Engineer: The site on this target, an acetyltransferase from an unclassified Geminocystis, is a helical surface where greasy side chains lie among charged ones. How does an antibody cover the first kind without stranding the second?

The target, possibly a single domain of the protein, is: MSEVVNKEASKAEIEEIILEMEQYRERLVNDILQMGKKIKLSQKAVDKNITEHPEIAKIDAILEHLRSQ

The starting Fv, heavy chain (HC) then light chain (LC), is: VH: QVQLVQSGAEVKKPGSSVKVSCKASGGYFSALQISWVRQAPGQGLEWMGWIMVVSDTTNYAQKFQGRVIITADESSNTAYMELNSLKSEDTAVYYCAKNSLYDPSSPSGGFIPVITIWGQGTMVTVSS VL: DIVLTQTPLSLPVSLGDQASISCRSSQSLVDSNGNNYLHWYLQKPGQSPKLLIYKASTRYSGVPDRFSGSGSGTDFTLKISRVEAEDLGVYFCSQSYDPYITTFGAGTKLELK

This is the structural model for those sequences.
């Protein structure tokens, strides 16, 4: 299914991709934290917003796959 | 490293549409953020929009909102930019580009959306 | 919309000269952590642009150390300590302070006198 791209990626390239995705994830988390401060949500509500965020969930699935390599 | 190879030059009439392809090889396509940037002859660079492939999330420059559609096809590792209702001022070279960077000088820092790898460009000429 | 103003638009030089190119932003590009989201590209004739400097001052991989970037907030400078023939072309600054929106300066053409 995944074609030439997966077969050509080196271990070092995969590690760099993981780090890029982690930096993007951190940005999304920070956006949620800033909004939570602005509207004065509890920490539990903020944590729930992070764990239920649809894009963060997709990123975490990609990271799990890449880390299992 | 990822390489981006774009479709060939196009000649279009005003009022028509163009769809430029951008095939990625190397890297991991679902993790890419791909920007589209155009350059009219003798002019500067104009950002059109981007797609985050993992989520199909797009953002477009206000100027192109409503006329541009950026998509990605994970089965073919190809991103697309479609520009509708073409006018003569849309004559330009259109680039796809990888729009993210791991920054080793910021080991747990923020996301750096910077273009690192550019496709070769696709000339689109809009003329009567 | 963040506007980037480059000066000069044309910079005639002799090989071996020091060159200095300015980029001024309509609003601050530094975040609360001190990161400046200002980047520099070179486009040589007939080629796609290439990244030179990111985050105001960090050289991209493979970029010679005669290129340096400086500045913070709204005022940024790219310097070339000794211009070589392969340095000729158009230099663009770019910002990504809003990580979803990219804008470019109009470009500075570095050309021989």
């Amino acid at each position: 299914m995944s074609e030439v791209v997966n077969k050509e990626a080196s271990k070092a390239e995969i590690e760099e991709i993981i780090l890029e995705m982690e930096q993007y994830r951190e940005r999304l988390v920070n956006d949620i934290l800033q909004m939570g401060k602005k509207i004065k949500l509890s920490q539990k509500a903020v944590d729930k917003n992070i764990t239920e965020h649809p894009e963060i969930a997709k990123i975490d699935a990609i990271l799990e796959h890449l880390r299992s390599q | 490293q990822v390489q981006l190879v774009q479709s060939g030059a196009e000649v279009k009439k005003p009022g028509s549409s163009v769809k430029v392809s951008c095939k990625a090889s190397g890297g991991y396509f679902s993790a890419l953020q791909i920007s589209w940037v155009r350059q009219a002859p003798g002019q500067g660079l104009e950002w059109m929009g981007w797609i985050m492939v993992v989520s199909d999330t797009t953002n477009y420059a206000q100027k192109f909102q409503g006329r541009v559609i950026i998509t990605a096809d994970e089965s073919s590792n190809t991103a697309y930019m479609e520009l509708n209702s073409l006018k003569s001022e849309d004559t330009a070279v259109y680039y796809c580009a990888k729009n993210s960077l791991y920054d080793p000088s910021s080991p747990s820092g923020g996301f750096i959306p910077v273009i690192t790898i550019w496709g070769q460009g696709t000339m689109v000429t809009v003329s009567s | 919309d963040i506007v980037l103003t480059q000066t000069p638009l044309s910079l005639p030089v002799s090989l071996g000269d020091q060159a200095s190119i300015s980029c001024r932003s309509s609003q601050s590009l530094v975040d609360s952590n001190g990161n400046n989201y200002l980047h520099w590209y070179l486009q040589k004739p007939g080629q796609s642009p290439k990244l030179l400097i990111y985050k105001a001052s960090t050289r991209y991989s493979g970029v010679p150390d005669r290129f340096s970037g400086s500045g913070s907030g709204t005022d940024f400078t790219l310097k070339i300590s000794r211009v070589e023939a392969e340095d000729l072309g158009v230099y663009f600054c770019s910002q990504s302070y809003d990580p979803y929106i990219t804008t470019f300066g109009a470009g500075t053409k570095l050309e021989l006198k």

Analyst: Every structure and binding effect here is a model's prediction, with no assay behind it. Numbering runs sequentially along each chain. Each variant is compared with the parent, the best design so far.

Engineer: HC Y28, in CDR-H1, rests against target I17, I62, H65 and L66. Would Y28N strengthen the grip?

Analyst: No, the predicted grip is far weaker, and no reliable bound pose emerges. Asparagine is probably too small and polar to cover that largely hydrophobic patch.

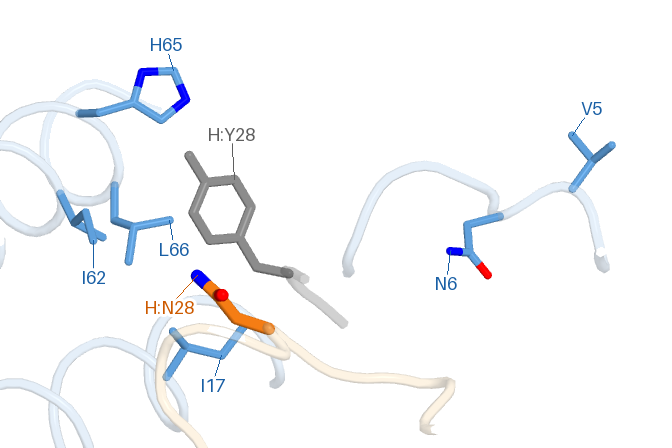
HC Y28N near target I17, I62, H65 and L66, with the old side chain gray, the new one orange and target residues blue. Dashes in these pictures mark polar contacts in a single prediction; the text follows the consensus of the predictions, so the two can differ.

Engineer: Consider HC S55Y with HC Y102N. S55 hydrogen-bonds to target E55, while Y102 lies against target E16, L19, E20 and Q23. Does the pair raise, lower or preserve binding?

Analyst: It lowers predicted binding sharply, leaving the placement uncertain. Tyrosine may crowd the serine's spot, or asparagine may cover too little surface; the pair cannot tell us which.

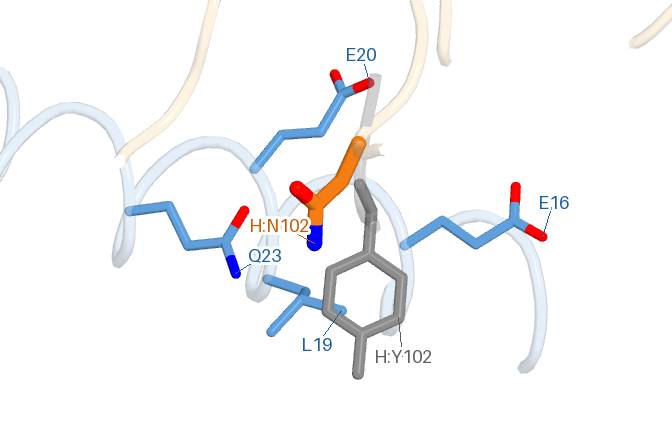
HC Y102N with target E16, L19, E20 and Q23.

Engineer: HC L101, in CDR-H3, only grazes target E20 and Q23. L101K: keep or toss?

Analyst: Toss; modelled binding worsens. With no dependable pose, the cause is unclear, but a nearby acid evidently does not guarantee that a positive charge helps.

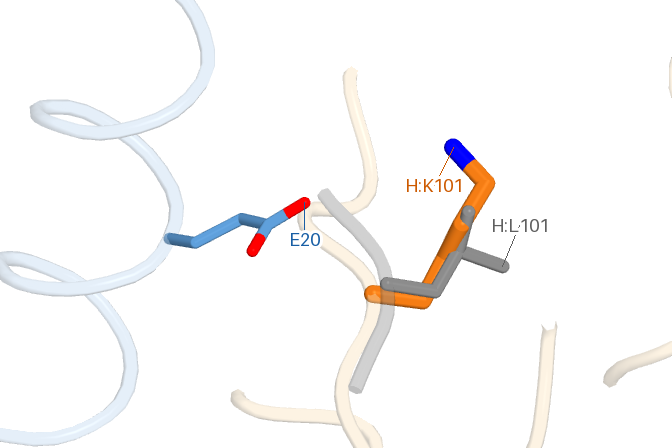
HC L101K beside target E20.

Engineer: HC T57, in CDR-H2, just brushes target E55. Would T57K tighten the hold?

Analyst: No, predicted binding stays roughly where it was. Lysine also only brushes E55, forming no steady salt bridge.

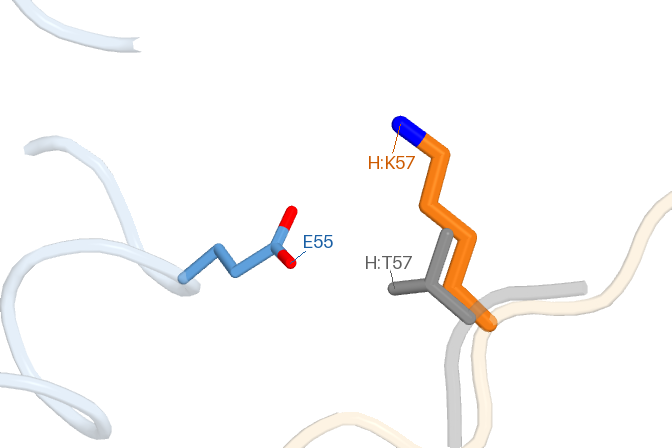
HC T57K beside target E55.

Engineer: Consider HC L101H with LC Y100I. The leucine skims target E20 and Q23, and the tyrosine skims target R27 and D31. What happens to binding?

Analyst: It is predicted to fall steeply, and the complex has no trustworthy arrangement. Either residue might support the loops' shape despite its light contact, but the blame cannot be divided.

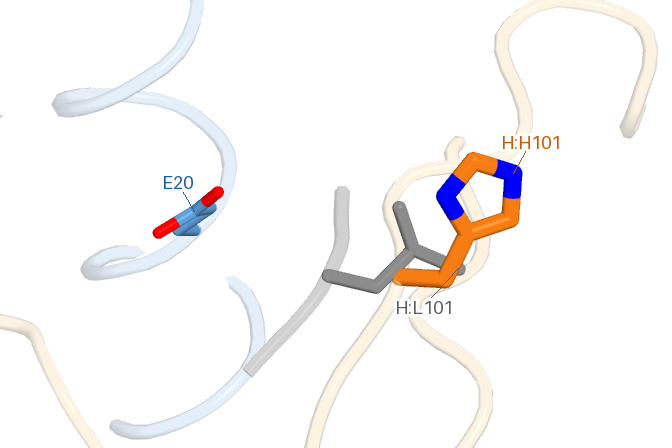
HC L101H beside target E20.

Engineer: Back to HC T57 and its faint contact with target E55. T57R: keep or toss?

Analyst: Keep; predicted binding improves, and this becomes the parent. Arginine packs against target E55, forms a salt bridge with it and hydrogen-bonds to target Y24. Since lysine brings the same charge without a gain, the likely advantage is arginine's broad guanidinium group, which can engage two partners.

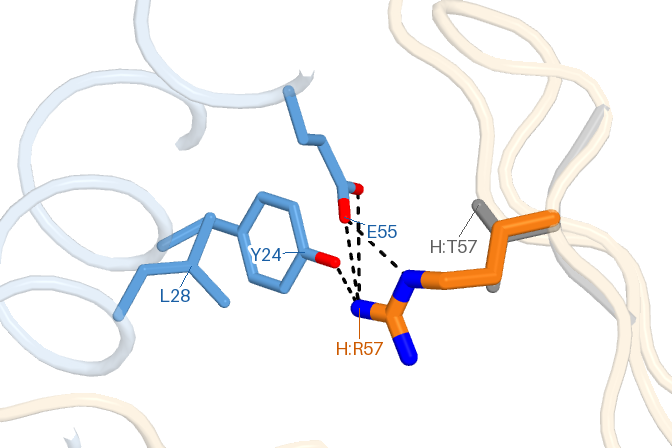
HC T57R with target Y24, L28 and E55.

Engineer: HC Y102, in CDR-H3, covers target E16, L19, E20 and Q23. Would Y102I strengthen the grip?

Analyst: No, the computed grip is about the same. Isoleucine loses E16 but holds the other three, suggesting that this position needs no aromatic ring.

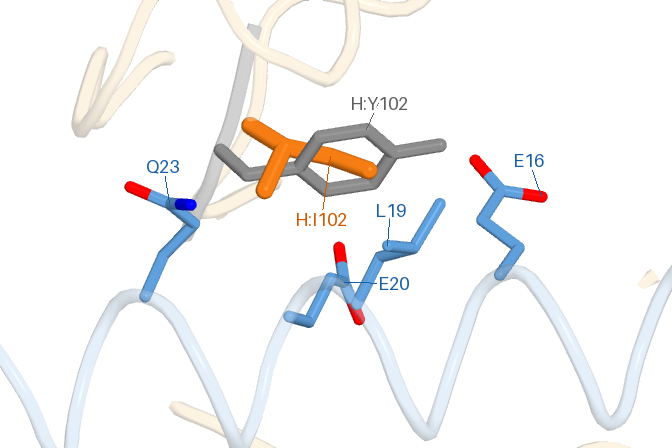
HC Y102I with target E16, L19, E20 and Q23.

Engineer: Consider HC Y102R, replacing the tyrosine over those same four residues. Does it raise, lower or preserve binding?

Analyst: It raises predicted binding, so R102 joins R57 in the parent. Arginine still packs against target L19, E20 and Q23, and adds a salt bridge to target E16. Its long stem probably supplies the contact that isoleucine offers, while its tip reaches the acid.

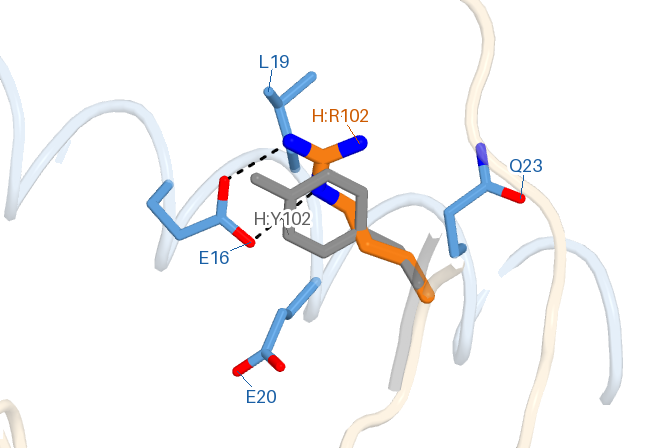
HC Y102R with target E16, L19, E20 and Q23.

Engineer: HC V54, in CDR-H2, sits against target K58, I59 and I62, while LC S96 has no stable target contact. HC V54F with LC S96T: keep or toss?

Analyst: Keep; modelled binding improves, and both carry forward. Phenylalanine retains valine's partners and adds target M21, Y24 and E55. LC T96 stays off the target, though LC Y100 now packs against target D31. Filling a roomy hydrophobic space with the ring is a plausible explanation, but neither mutation is tested alone.

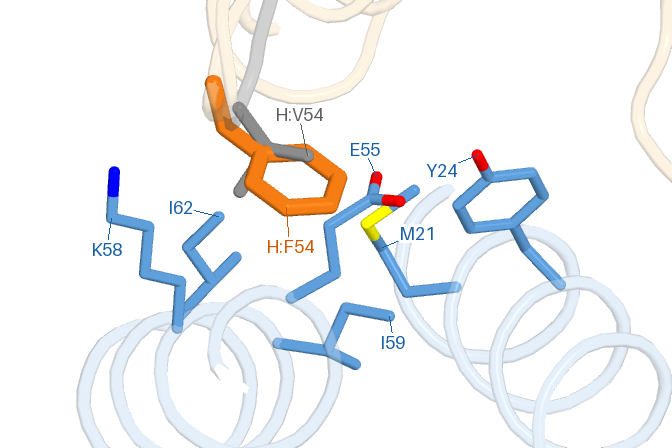
HC V54F with target M21, Y24, E55, K58, I59 and I62.

Engineer: HC P113, in CDR-H3, makes no lasting contact with the target. Would P113N strengthen binding?

Analyst: No, the prediction hardly moves. Asparagine makes none either, and although HC F111 picks up packing against target Q23, the parent stays.

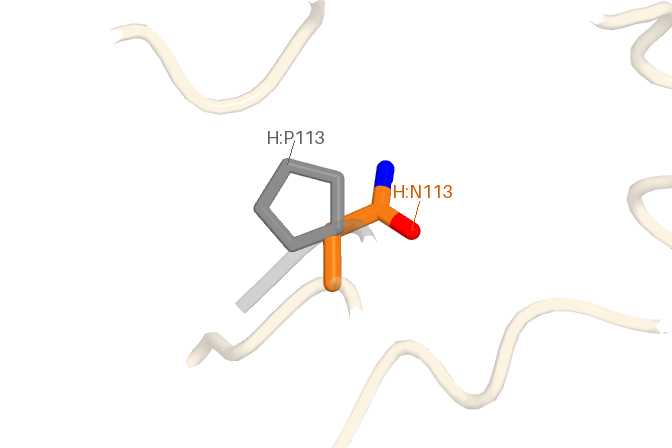
HC P113N, with no target residue close enough to draw.

Engineer: In the current parent, HC L101 packs against target E20 and Y24, and its backbone hydrogen-bonds to E20. Consider L101R. Which way does binding go?

Analyst: Down, by prediction. Arginine keeps those contacts and even adds a salt bridge to E20. However, HC F111 trades packing on target Y24 for Q23, and LC Y100 loses its packing on target D31. Together with the lysine result, this suggests that leucine fits among its neighbors better than a long, charged side chain.

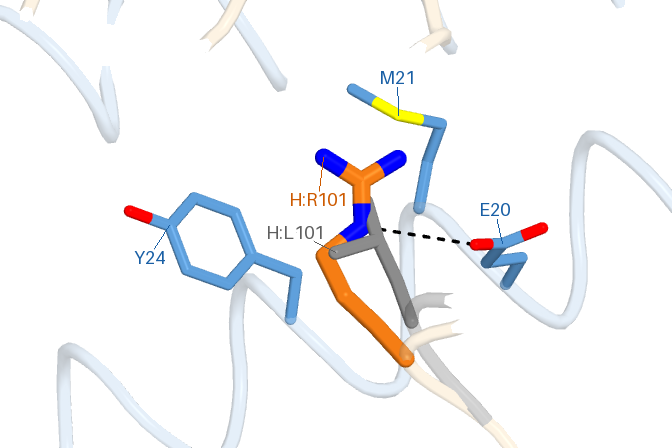
HC L101R with target E20, M21 and Y24.

Engineer: HC L32, in CDR-H1, has no steady partner on the target. L32Q: keep or toss?

Analyst: Either; computed binding is essentially unaffected. Glutamine finds no partner either, and the parent retains leucine.

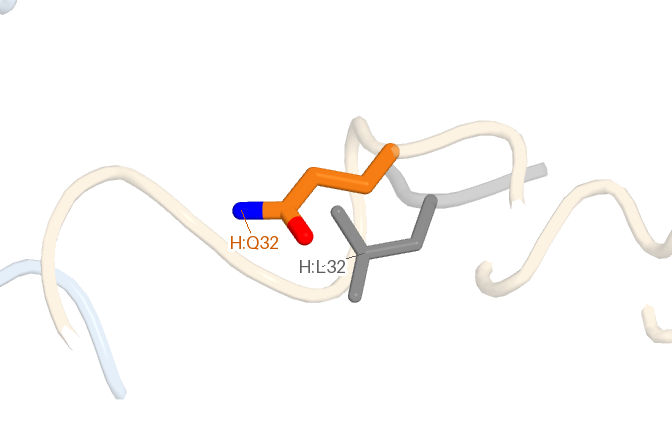
HC L32Q, with no target residue within drawing range.

Engineer: HC Y28 now rests on target I17, H65 and L66. Would Y28F improve the grip?

Analyst: No, the predicted grip holds about level, so tyrosine stays. Phenylalanine keeps I17 and L66 but loses H65, and HC G109 gains a backbone hydrogen bond to target Q23. Set beside asparagine, this suggests that the ring matters and the hydroxyl is dispensable.

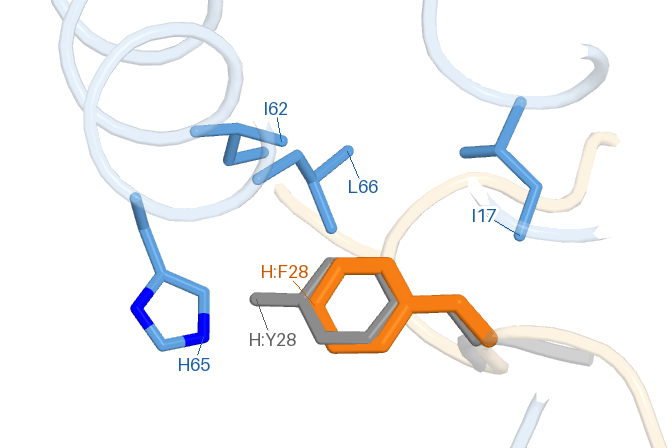
HC Y28F with target I17, I62, H65 and L66.

Engineer: Consider HC G27F, where glycine scarcely meets target I17. Does it raise, lower or preserve binding?

Analyst: It preserves modelled binding and is not adopted. The new ring only grazes target V4 and V5, while HC Y28 gains contact with V4. Bulk at this edge probably buries too little to matter.

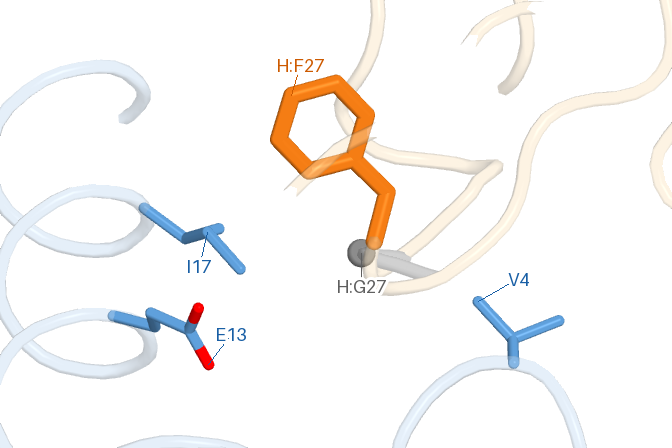
HC G27F with target V4, E13 and I17.

Engineer: HC L32Q with LC Y37M, where neither original residue steadily touches the target: keep or toss?

Analyst: Either; predicted binding is about unchanged, and the parent stands. Neither replacement engages the target. HC Y28 loses contact with target L66, apparently at little cost.

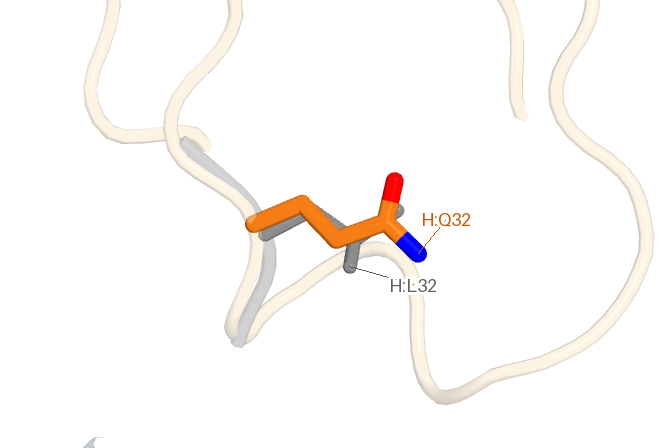
HC L32Q from the paired variant, with no target residue near enough to draw.

Engineer: HC R57 bonds to target Y24 and E55, and HC P107 lightly touches target L19 and Q23. Would R57F with P107I strengthen the grip?

Analyst: No, the predicted grip weakens. Phenylalanine only skims E55, isoleucine makes no stable contact, and LC Y100 stops packing against target D31. Losing arginine's salt bridge and hydrogen bond is the likely cost, though replacing proline could also disturb CDR-H3.

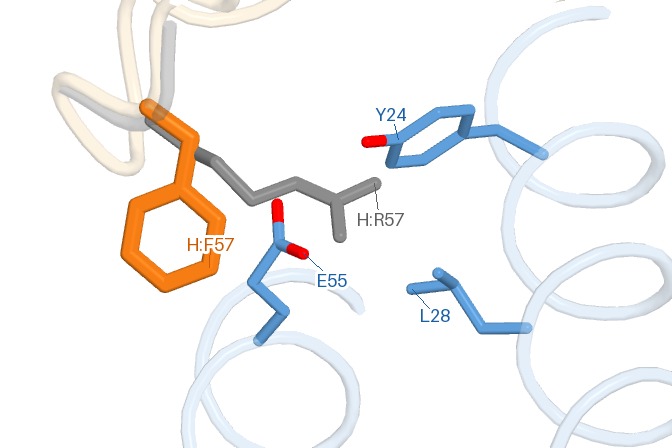
HC R57F with target Y24, L28 and E55.

Engineer: Which design comes out best overall?

Analyst: The one carrying HC V54F, T57R and Y102R with LC S96T. Its interface is confidently modelled, and its predicted binding is far better than the starting design's.

Its sequence is: VH: QVQLVQSGAEVKKPGSSVKVSCKASGGYFSALQISWVRQAPGQGLEWMGWIMVFSDRTNYAQKFQGRVIITADESSNTAYMELNSLKSEDTAVYYCAKNSLRDPSSPSGGFIPVITIWGQGTMVTVSS VL: DIVLTQTPLSLPVSLGDQASISCRSSQSLVDSNGNNYLHWYLQKPGQSPKLLIYKASTRYSGVPDRFSGSGSGTDFTLKISRVEAEDLGVYFCSQTYDPYITTFGAGTKLELK

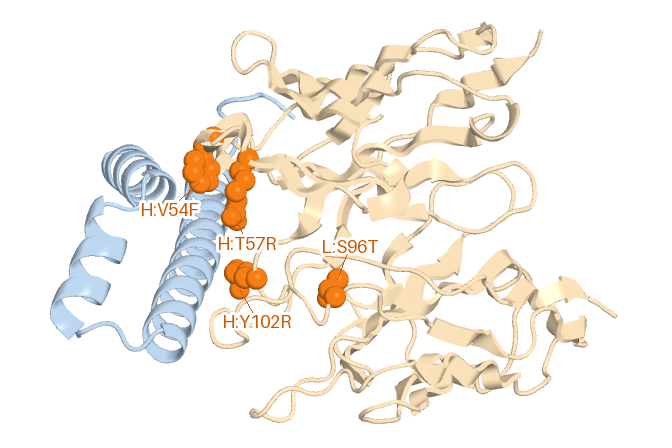
The whole final complex, with the target pale blue, the binder pale orange and side chains that differ from the start as orange spheres.

Engineer: So what does this target want from a binder?

Analyst: The predictions favor rings over its hydrophobic patches: tyrosine or phenylalanine at HC 28 against target I17 and L66, and probably phenylalanine at HC 54 against target M21, Y24, I59 and I62. They favor arginine where it reaches an acid while keeping other contacts, at HC 57 for target E55 and Y24, and at HC 102 for target E16.

Between these, they favor retaining HC L101 against target E20 and Y24. The modelled interface also uses HC K98 to pair with target E20, HC S55 to hydrogen-bond to target E55, HC F111 and LC P99 to cover target R27, and LC Y100 to hydrogen-bond to target D31.

They argue against a small polar residue at HC 28, a positive charge at HC 101, and relying on lysine to match arginine at HC 57. Lone mutations at HC 27, 32 and 113 offer little. An added salt bridge appears to pay only when the surrounding packing survives.